A nanobody against an acetyltransferase from unclassified Thermoplasmatales

The surface our nanobody covers belongs to an acetyltransferase from unclassified Thermoplasmatales. It is made of a helical stretch with neighbouring strands and loops, and it mixes aromatic, aliphatic and polar side chains. Nobody has measured binding here; every structure and outcome you will meet is computed.

Here is the target sequence: MAISIGKKCFIASSATLIGDVMIGDNVAIMDNAVLRGDQNRIIIGDNSNIQDNVTVHTDDDYPTTIGRHVSVGHNAIVHGSIVEDYVIVGMGAITLNGSRIGSGSVIAAGSVVTQNFSVPEKSLVAGIPGAVKRSNDSSLLEYAKLNALAYFNLREGYLQGKYEIIRGSEIEKH

And here is the starting nanobody: QVQLVESGGGLVQPGRSLRLSCAASGYPVSAYAAAWYRQAPGKQRELVASIEPGGLTGYADSVKGRFTISRDNGKNTVYLQMNSLKPEDTAVYYCNVNYGEYWGQGTQVTVSS

Computed backbone of the complex, before any changes:
């Protein structure tokens, strides 16, 4: 199983990529994210961002595909899911095996998209278990575009060394 | 339970500034992504500015450089500072949290001589 990483990606030194993982161009993978492609493959499309402490995993029959211009918020879990282009997976949200998140949709922070649940395009999902609160709302797509662009620019800053980074282990040795 | 109340709208001349406030109750604004939308007469509602719980901001091209979204966690309030206002900024401005799960009632901004 091979790891493939596209051009102009920022991958934080504390991030962990395991097994069959394919990452497109201009992707940001932030601190302590884990992409574990040890049971099935993980695909991350161009211009997407995987934020701090995100877990991406798979299952034997459930690869994980994350499309282009997707934002996966801090501490989210994407597990055996198909996440289409221009989606926001809110911070702390969970998407479970066999779920499909339609293009331009937003999974609100802390929500759980249950197994095999299909979210239509341009939908807001919220709650535990997640329910569609609105659908066919183009402003969600615009929100996703704006968020992806913000992280694209943040990625550029990291690649240019704009931010000082000090690890706790570097500050005190004993 | 989450309630959002916008204020600070009004009539102003082109080139002037306004600051909109969105006071939240029910949950801390620091726990949610927040955004300002606007809707001009005869047009669809559009996203103007967003702020993520971690503070990362995004702006529509039409307002970038002129508008600033911010929040004050102590006051549980989200702000939109609107500088160099133009007639095309005339709209009802709405705040929301959690990507539109909760909306305010809106506040009118009119930019006219």
């Amino acid at each position: 199983m091979a790891i493939s990483i596209g051009k102009k990606c920022f991958i934080a030194s504390s991030a962990t990529l395991i097994g069959d993982v394919m990452i497109g161009d201009n992707v940001a993978i932030m601190d302590n994210a884990v992409l574990r492609g040890d049971q099935n493959r993980i695909i991350i499309g161009d211009n997407s961002n995987i934020q701090d402490n995100v877990t991406v995993h798979t299952d034997d029959d459930y690869p994980t595909t994350i499309g282009r211009h997707v934002s996966v918020g801090h501490n989210a879990i994407v597990h055996g899911s198909i996440v289409e282009d221009y989606v926001i997976v809110g911070m702390g949200a969970i998407t479970l095996n066999g779920s499909r998140i339609g293009s331009g949709s937003v999974i609100a922070a802390g929500s759980v998209v249950t197994q095999n649940f299909s979210v239509p395009e341009k939908s807001l999902v919220a709650g535990i278990p997640g329910a569609v609160k609105r659908s066919n709302d183009s402003s969600l797509l615009e929100y996703a575009k704006l968020n992806a662009l913000a992280y694209f620019n943040l990625r550029e800053g990291y690649l240019q060394g704009k931010y000082e980074i000090i690890r706790g282990s570097e500050i005190e040795k004993h | 339970q989450v309630q959002l109340v916008e204020s600070g709208g009004g009539l102003v001349q082109p080139g002037r500034s306004l600051r909109l406030s969105c006071a939240a109750s029910g949950y801390p604004v620091s726990a949610y992504a927040a955004a300002w939308y606007r809707q001009a007469p005869g047009k669809q509602r559009e996203l103007v500015a967003s702020i993520e719980p971690g503070g990362l901001t995004g702006y529509a091209d039409s307002v970038k450089g002129r508008f600033t979204i911010s929040r004050d966690n102590g006051k549980n309030t989200v702000y939109l500072q609107m500088n160099s206002l133009k007639p095309e900024d005339t709209a009802v401005y709405y705040c929301n949290v959690n990507y539109g799960e909760y909306w305010g009632q809106g506040t009118q901004v009119t930019v006219s001589s």

We number each chain sequentially, without an antibody numbering scheme. At the start, the binder's Ala35, Tyr37, Leu47 and Ser50 gather around the target's helical Tyr143. In the binder's CDR2 loop, Pro53 meets target Met91, and Leu56 meets target Ala150 and Tyr151. From CDR3, Tyr99 reaches target Ile88, Val106 and Tyr143. Each trial makes one or more replacements in the best design so far, which we call the incumbent.

Our first trial is Leu56Ile, in CDR2. This variant is predicted to be a weaker binder than the incumbent. Leucine rests against the target's helical Ala150 and Tyr151, and with isoleucine the binder cannot be placed reliably. The two side chains are the same size, but isoleucine branches closer to the backbone, so shape may matter in this version of the loop.

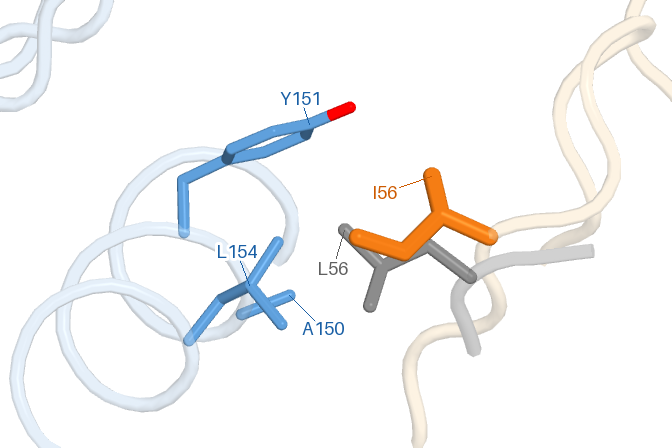
Leu56Ile beside target Ala150, Tyr151 and Leu154, with the old side chain gray, the new one orange and the target's residues blue. Dashes in these pictures mark polar contacts in a single prediction; the discussion ignores those that don't recur across predictions.

The second trial combines Ala34Leu, Pro53Gly and Gly100Ile, one in each CDR. For this variant, modelled binding probably deteriorates. In the incumbent, Ala34 only grazes target Tyr143, Pro53 lies against target Met91, and the Gly100 backbone hydrogen-bonds to target Arg134. The variant has no dependable placement. Removing a rigid proline or a flexible glycine could reshape a loop, but we cannot assign the blame.

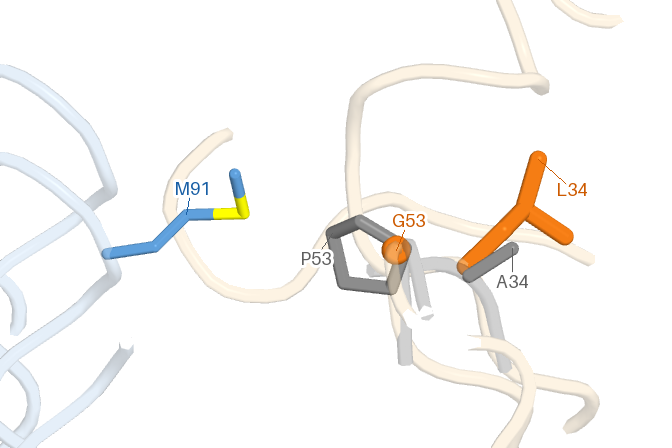
Pro53Gly and Ala34Leu, laid onto the earlier design's pose, with target Met91.

Next comes Glu52Phe, in CDR2. With this replacement, the binder's hold is expected to loosen. Glutamate makes only marginal contact with target Tyr143 and Asn147. An aromatic ring could in principle cover more surface, but the resulting complex is too uncertain for contacts to explain the loss.

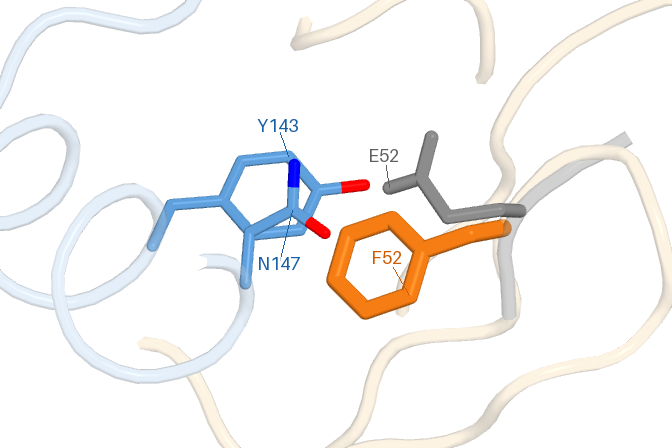
Glu52Phe with target Tyr143 and Asn147.

For Tyr99Ala, in CDR3, the predicted outcome is a loss of affinity. Tyrosine spans target Ile88, Val106 and Tyr143, touching a loop, a strand and a helix at once. The alanine variant finds no convincing position, plausibly because a methyl group cannot fill that space.

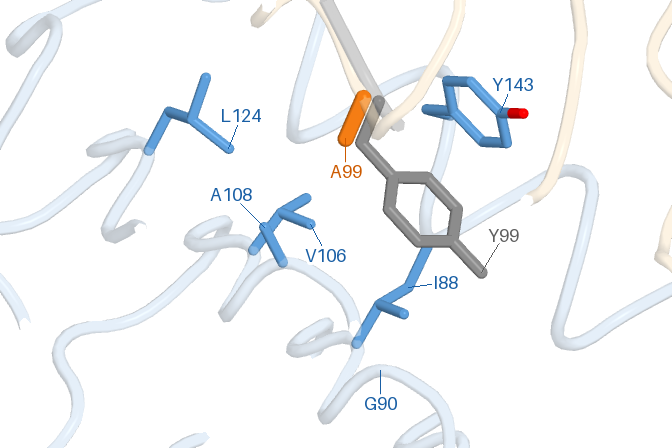
Tyr99Ala, laid onto the earlier design's pose, with target residues including Ile88, Val106 and Tyr143.

Staying at that position, Tyr99Phe leads to a predicted drop in affinity. Phenylalanine keeps the ring that meets target Ile88, Val106 and Tyr143, yet the binder's placement becomes uncertain. Only the hydroxyl is missing, which suggests that tyrosine offers something beyond bulk.

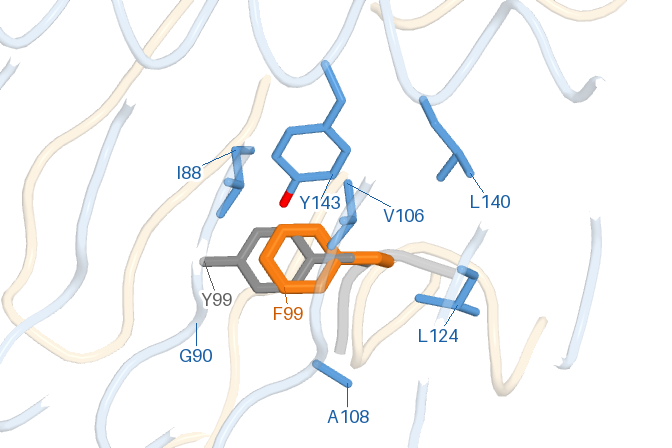
Tyr99Phe among target residues including Ile88, Val106, Leu140 and Tyr143.

The sixth trial joins Glu52Asp in CDR2 with Tyr99Trp and Glu101Asp in CDR3. The variant is computed to be a weaker binder than the incumbent. Both glutamates touch the target lightly, Glu52 at target Tyr143 and Asn147, and Glu101 at target Leu124, Ala126 and Arg134. Aspartate shortens their reach, while tryptophan may crowd the site that tyrosine occupies. With no trustworthy complex to inspect, these remain possibilities.

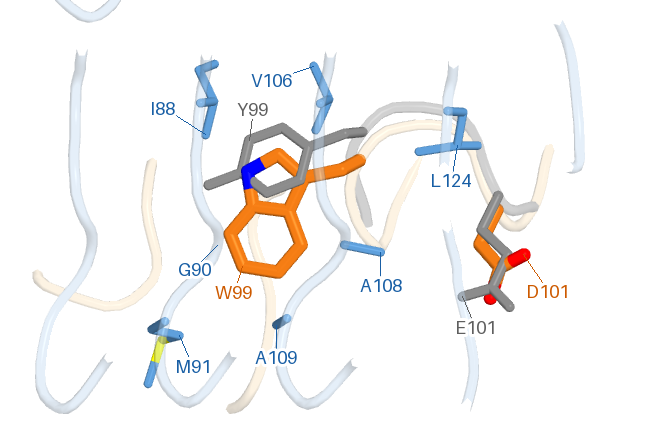
Tyr99Trp and Glu101Asp, laid onto the earlier design's pose, with target residues including Ile88, Val106 and Leu124.

The seventh trial brings together Glu52Phe, Gly54Glu and Leu56Ile, all in CDR2. For this variant, modelled binding probably improves, and by a wide margin. Phe52 now sits against target Ile88, Tyr143 and Asn147, where glutamate hardly engaged. Gly54 had no steady contact, but Glu54 lies along target His74, Met91 and Tyr151 and hydrogen-bonds to target Asn147 and Tyr151. Ile56 keeps leucine's partners, target Ala150 and Tyr151. Elsewhere, binder Tyr99 gains target Leu140, and binder Pro53 eases away from target Met91.

Notice that Glu52Phe and Leu56Ile each lose on their own. Perhaps the new carboxylate, a good acceptor for amide and hydroxyl donors, anchors the loop so that its hydrophobic neighbours can settle. But Gly54Glu is not tried alone, so the credit belongs to the combination. All three replacements carry forward into the new incumbent.

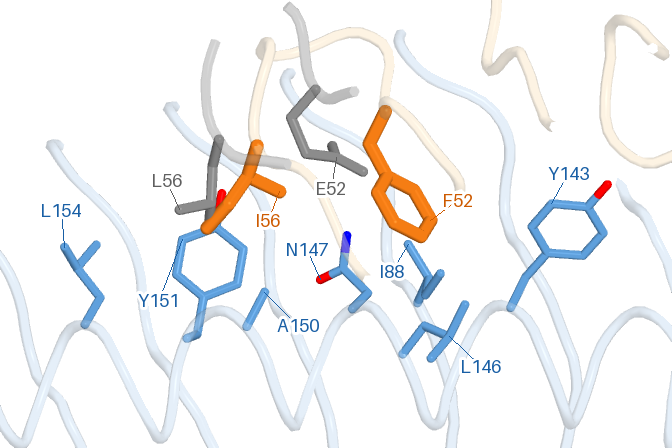
Leu56Ile and Glu52Phe with target residues including Ile88, Tyr143, Asn147, Ala150 and Tyr151.

Now take Phe52Gln and Ile56Gln in CDR2, with Gly100Phe in CDR3. With these present, the binder's hold is expected to loosen greatly. Polar amides replace the hydrophobic groups covering target Ile88, Tyr143, Asn147, Ala150 and Tyr151, and a large ring arrives where glycine just brushes target Tyr143. No reliable arrangement emerges; lost packing and new crowding could both contribute.

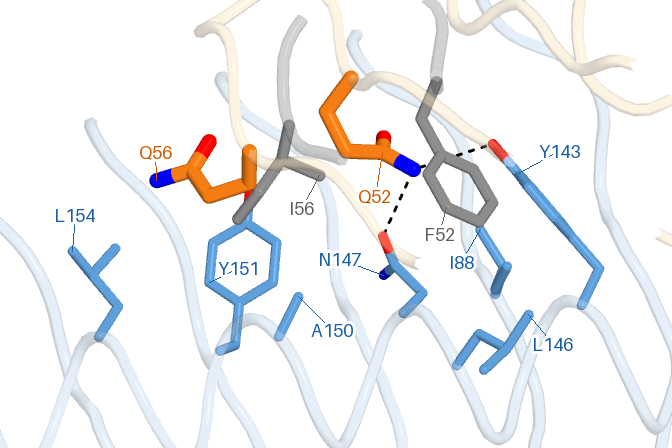
Phe52Gln and Ile56Gln with target residues including Ile88, Tyr143, Ala150 and Tyr151.

For the ninth trial, Phe52Ser, Glu54Phe and Gly100Asp, the predicted outcome is a large loss of affinity. Serine is probably too small to cover target Ile88 and Tyr143, and a phenylalanine side chain cannot make glutamate's hydrogen bonds to target Asn147 and Tyr151. Aspartate also adds a charge near target Tyr143. The binder's position is unresolved, and we cannot separate these effects.

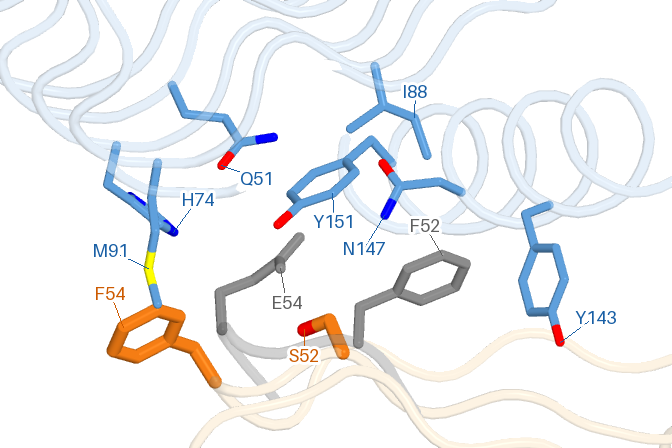
Glu54Phe and Phe52Ser, laid onto the earlier design's pose, with target residues including His74, Ile88, Asn147 and Tyr151.

Pro28Ala in CDR1, together with Phe52Ile and Glu54Gly, gives a steep fall in predicted affinity. Binder Pro28 has no steady partner on the target, so suspicion falls more naturally on CDR2. Isoleucine lacks the flat ring that meets target Tyr143, and glycine removes the side chain bonded to target Asn147 and Tyr151. The variant cannot be placed with any assurance, so its own contacts tell us nothing.

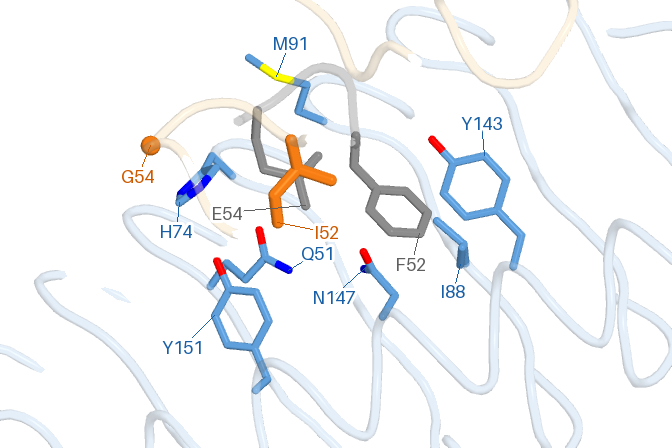
Phe52Ile and Glu54Gly with target residues including His74, Met91, Tyr143, Asn147 and Tyr151.

The eleventh trial has Ser50Pro and Phe52Asn in CDR2, and Asn98Arg in CDR3. This variant is predicted to be a far weaker binder than the incumbent. Binder Ser50 and Phe52 both lean on target Tyr143, while binder Asn98 skims target Arg134. After the replacements, no clear binding mode remains. Proline may distort the backbone, asparagine gives up the ring, and arginine may repel the target's arginine.

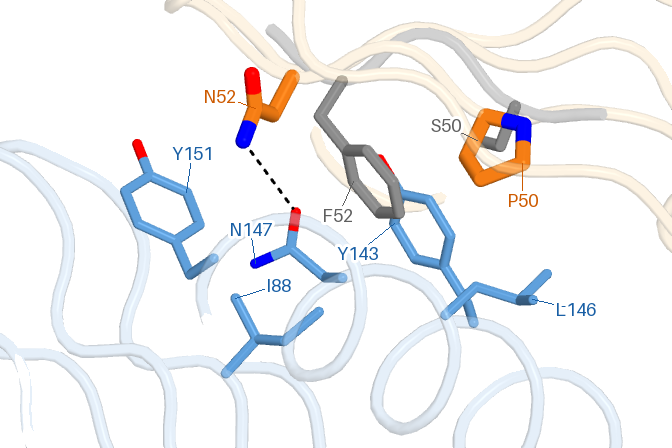
Phe52Asn and Ser50Pro with target residues including Ile88, Tyr143, Leu146 and Asn147.

For Pro53Ile, in CDR2, modelled binding probably worsens. Proline scarcely reaches target Met91 in the incumbent, whereas isoleucine nestles against it, so the contacts do not explain the result. One possibility is that proline's rigidity helps position its neighbours on the binder, Phe52 and Glu54, and that this is worth more than the added contact.

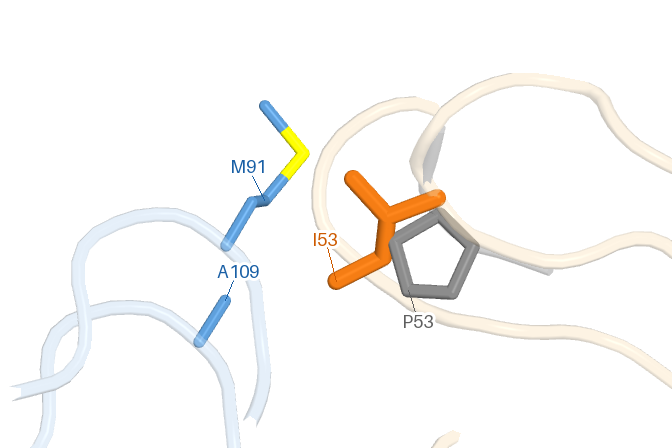
Pro53Ile with target Met91 and Ala109.

The thirteenth trial is Asn98Gly, in CDR3. With this replacement, the binder's hold is expected to tighten greatly. Asparagine makes only glancing contact with target Arg134, but the glycine backbone hydrogen-bonds to it. CDR1 gains too, as binder Tyr32 meets target Ala108 and binder Ala33 meets target Tyr143. Glycine permits backbone angles that other residues disfavor, which may let the loop turn toward the arginine. Here a single replacement earns the credit, and it carries forward into the new incumbent.

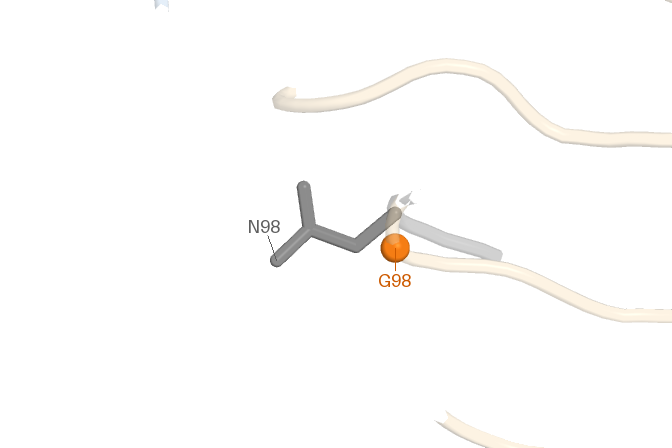
A close-up of Asn98Gly in the binder.

On this background we revisit Tyr99Phe, and the predicted outcome is a loss of affinity. Both rings lie against target Val106, Leu140 and Tyr143, and both backbones hydrogen-bond to target Arg134. Binder Phe52 even picks up target Leu146. The contacts offer no explanation, but removing the hydroxyl costs something in two different backgrounds, so we can infer that it is useful.

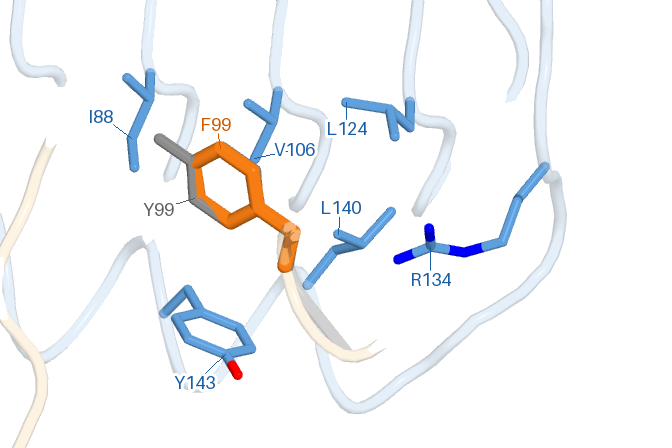
Tyr99Phe with target residues including Val106, Arg134, Leu140 and Tyr143.

In CDR2, Phe52Arg brings a large drop in predicted affinity. Phenylalanine fits against target Ile88, Tyr143 and Asn147, while the arginine variant has no well-defined position. A flexible, charged side chain is probably costly to bury against this largely nonpolar patch.

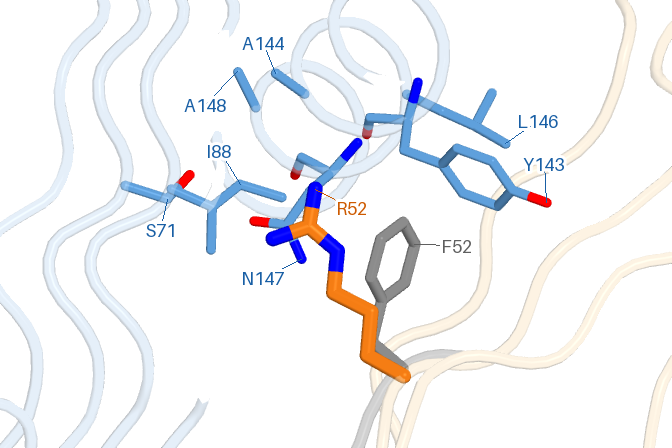
Phe52Arg, laid onto the earlier design's pose, with target residues including Ile88, Tyr143 and Asn147.

The best design overall therefore carries Glu52Phe, Gly54Glu, Leu56Ile and Asn98Gly. It is predicted to bind far better than the starting nanobody, and its interface is modelled with confidence.

Here is its sequence: QVQLVESGGGLVQPGRSLRLSCAASGYPVSAYAAAWYRQAPGKQRELVASIFPEGITGYADSVKGRFTISRDNGKNTVYLQMNSLKPEDTAVYYCNVGYGEYWGQGTQVTVSS

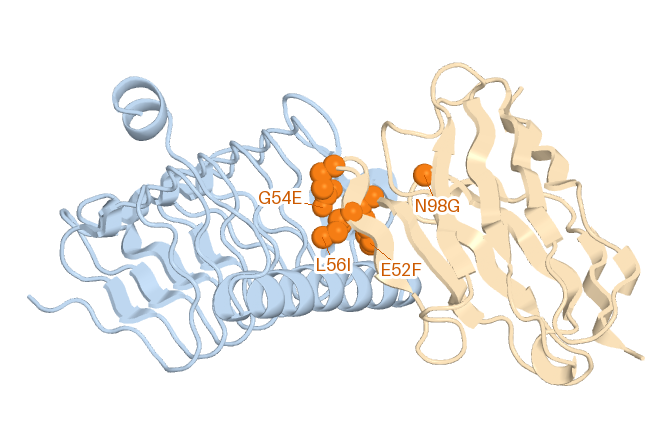
The whole final complex, with the target pale blue, the binder pale orange and the side chains that differ from the start as orange spheres.

So what does this target want? The predictions favor a binder that surrounds target Tyr143, here with Ala33, Ala35, Ser50, Phe52 and Tyr99, plus a hydrogen bond from Asn96. Alongside them, binder Tyr32 covers target Ala108 and Leu124, and the binder's framework Leu47 covers target Glu142 and Leu146.

In CDR2, they favor a set taken together: phenylalanine at 52, glutamate at 54 to bond with target Asn147 and Tyr151, and hydrophobic isoleucine at 56, with proline retained at 53. In CDR3, they favor glycine at 98 and tyrosine at 99, both offering their backbones to target Arg134.

They disfavor arginine at binder position 52, isoleucine at 53, and alanine or phenylalanine at 99. Combinations that remove Phe52 or Glu54 also fare badly. And they favor judging neighbouring replacements together, because one that lowers predicted affinity alone can still belong to a much better loop.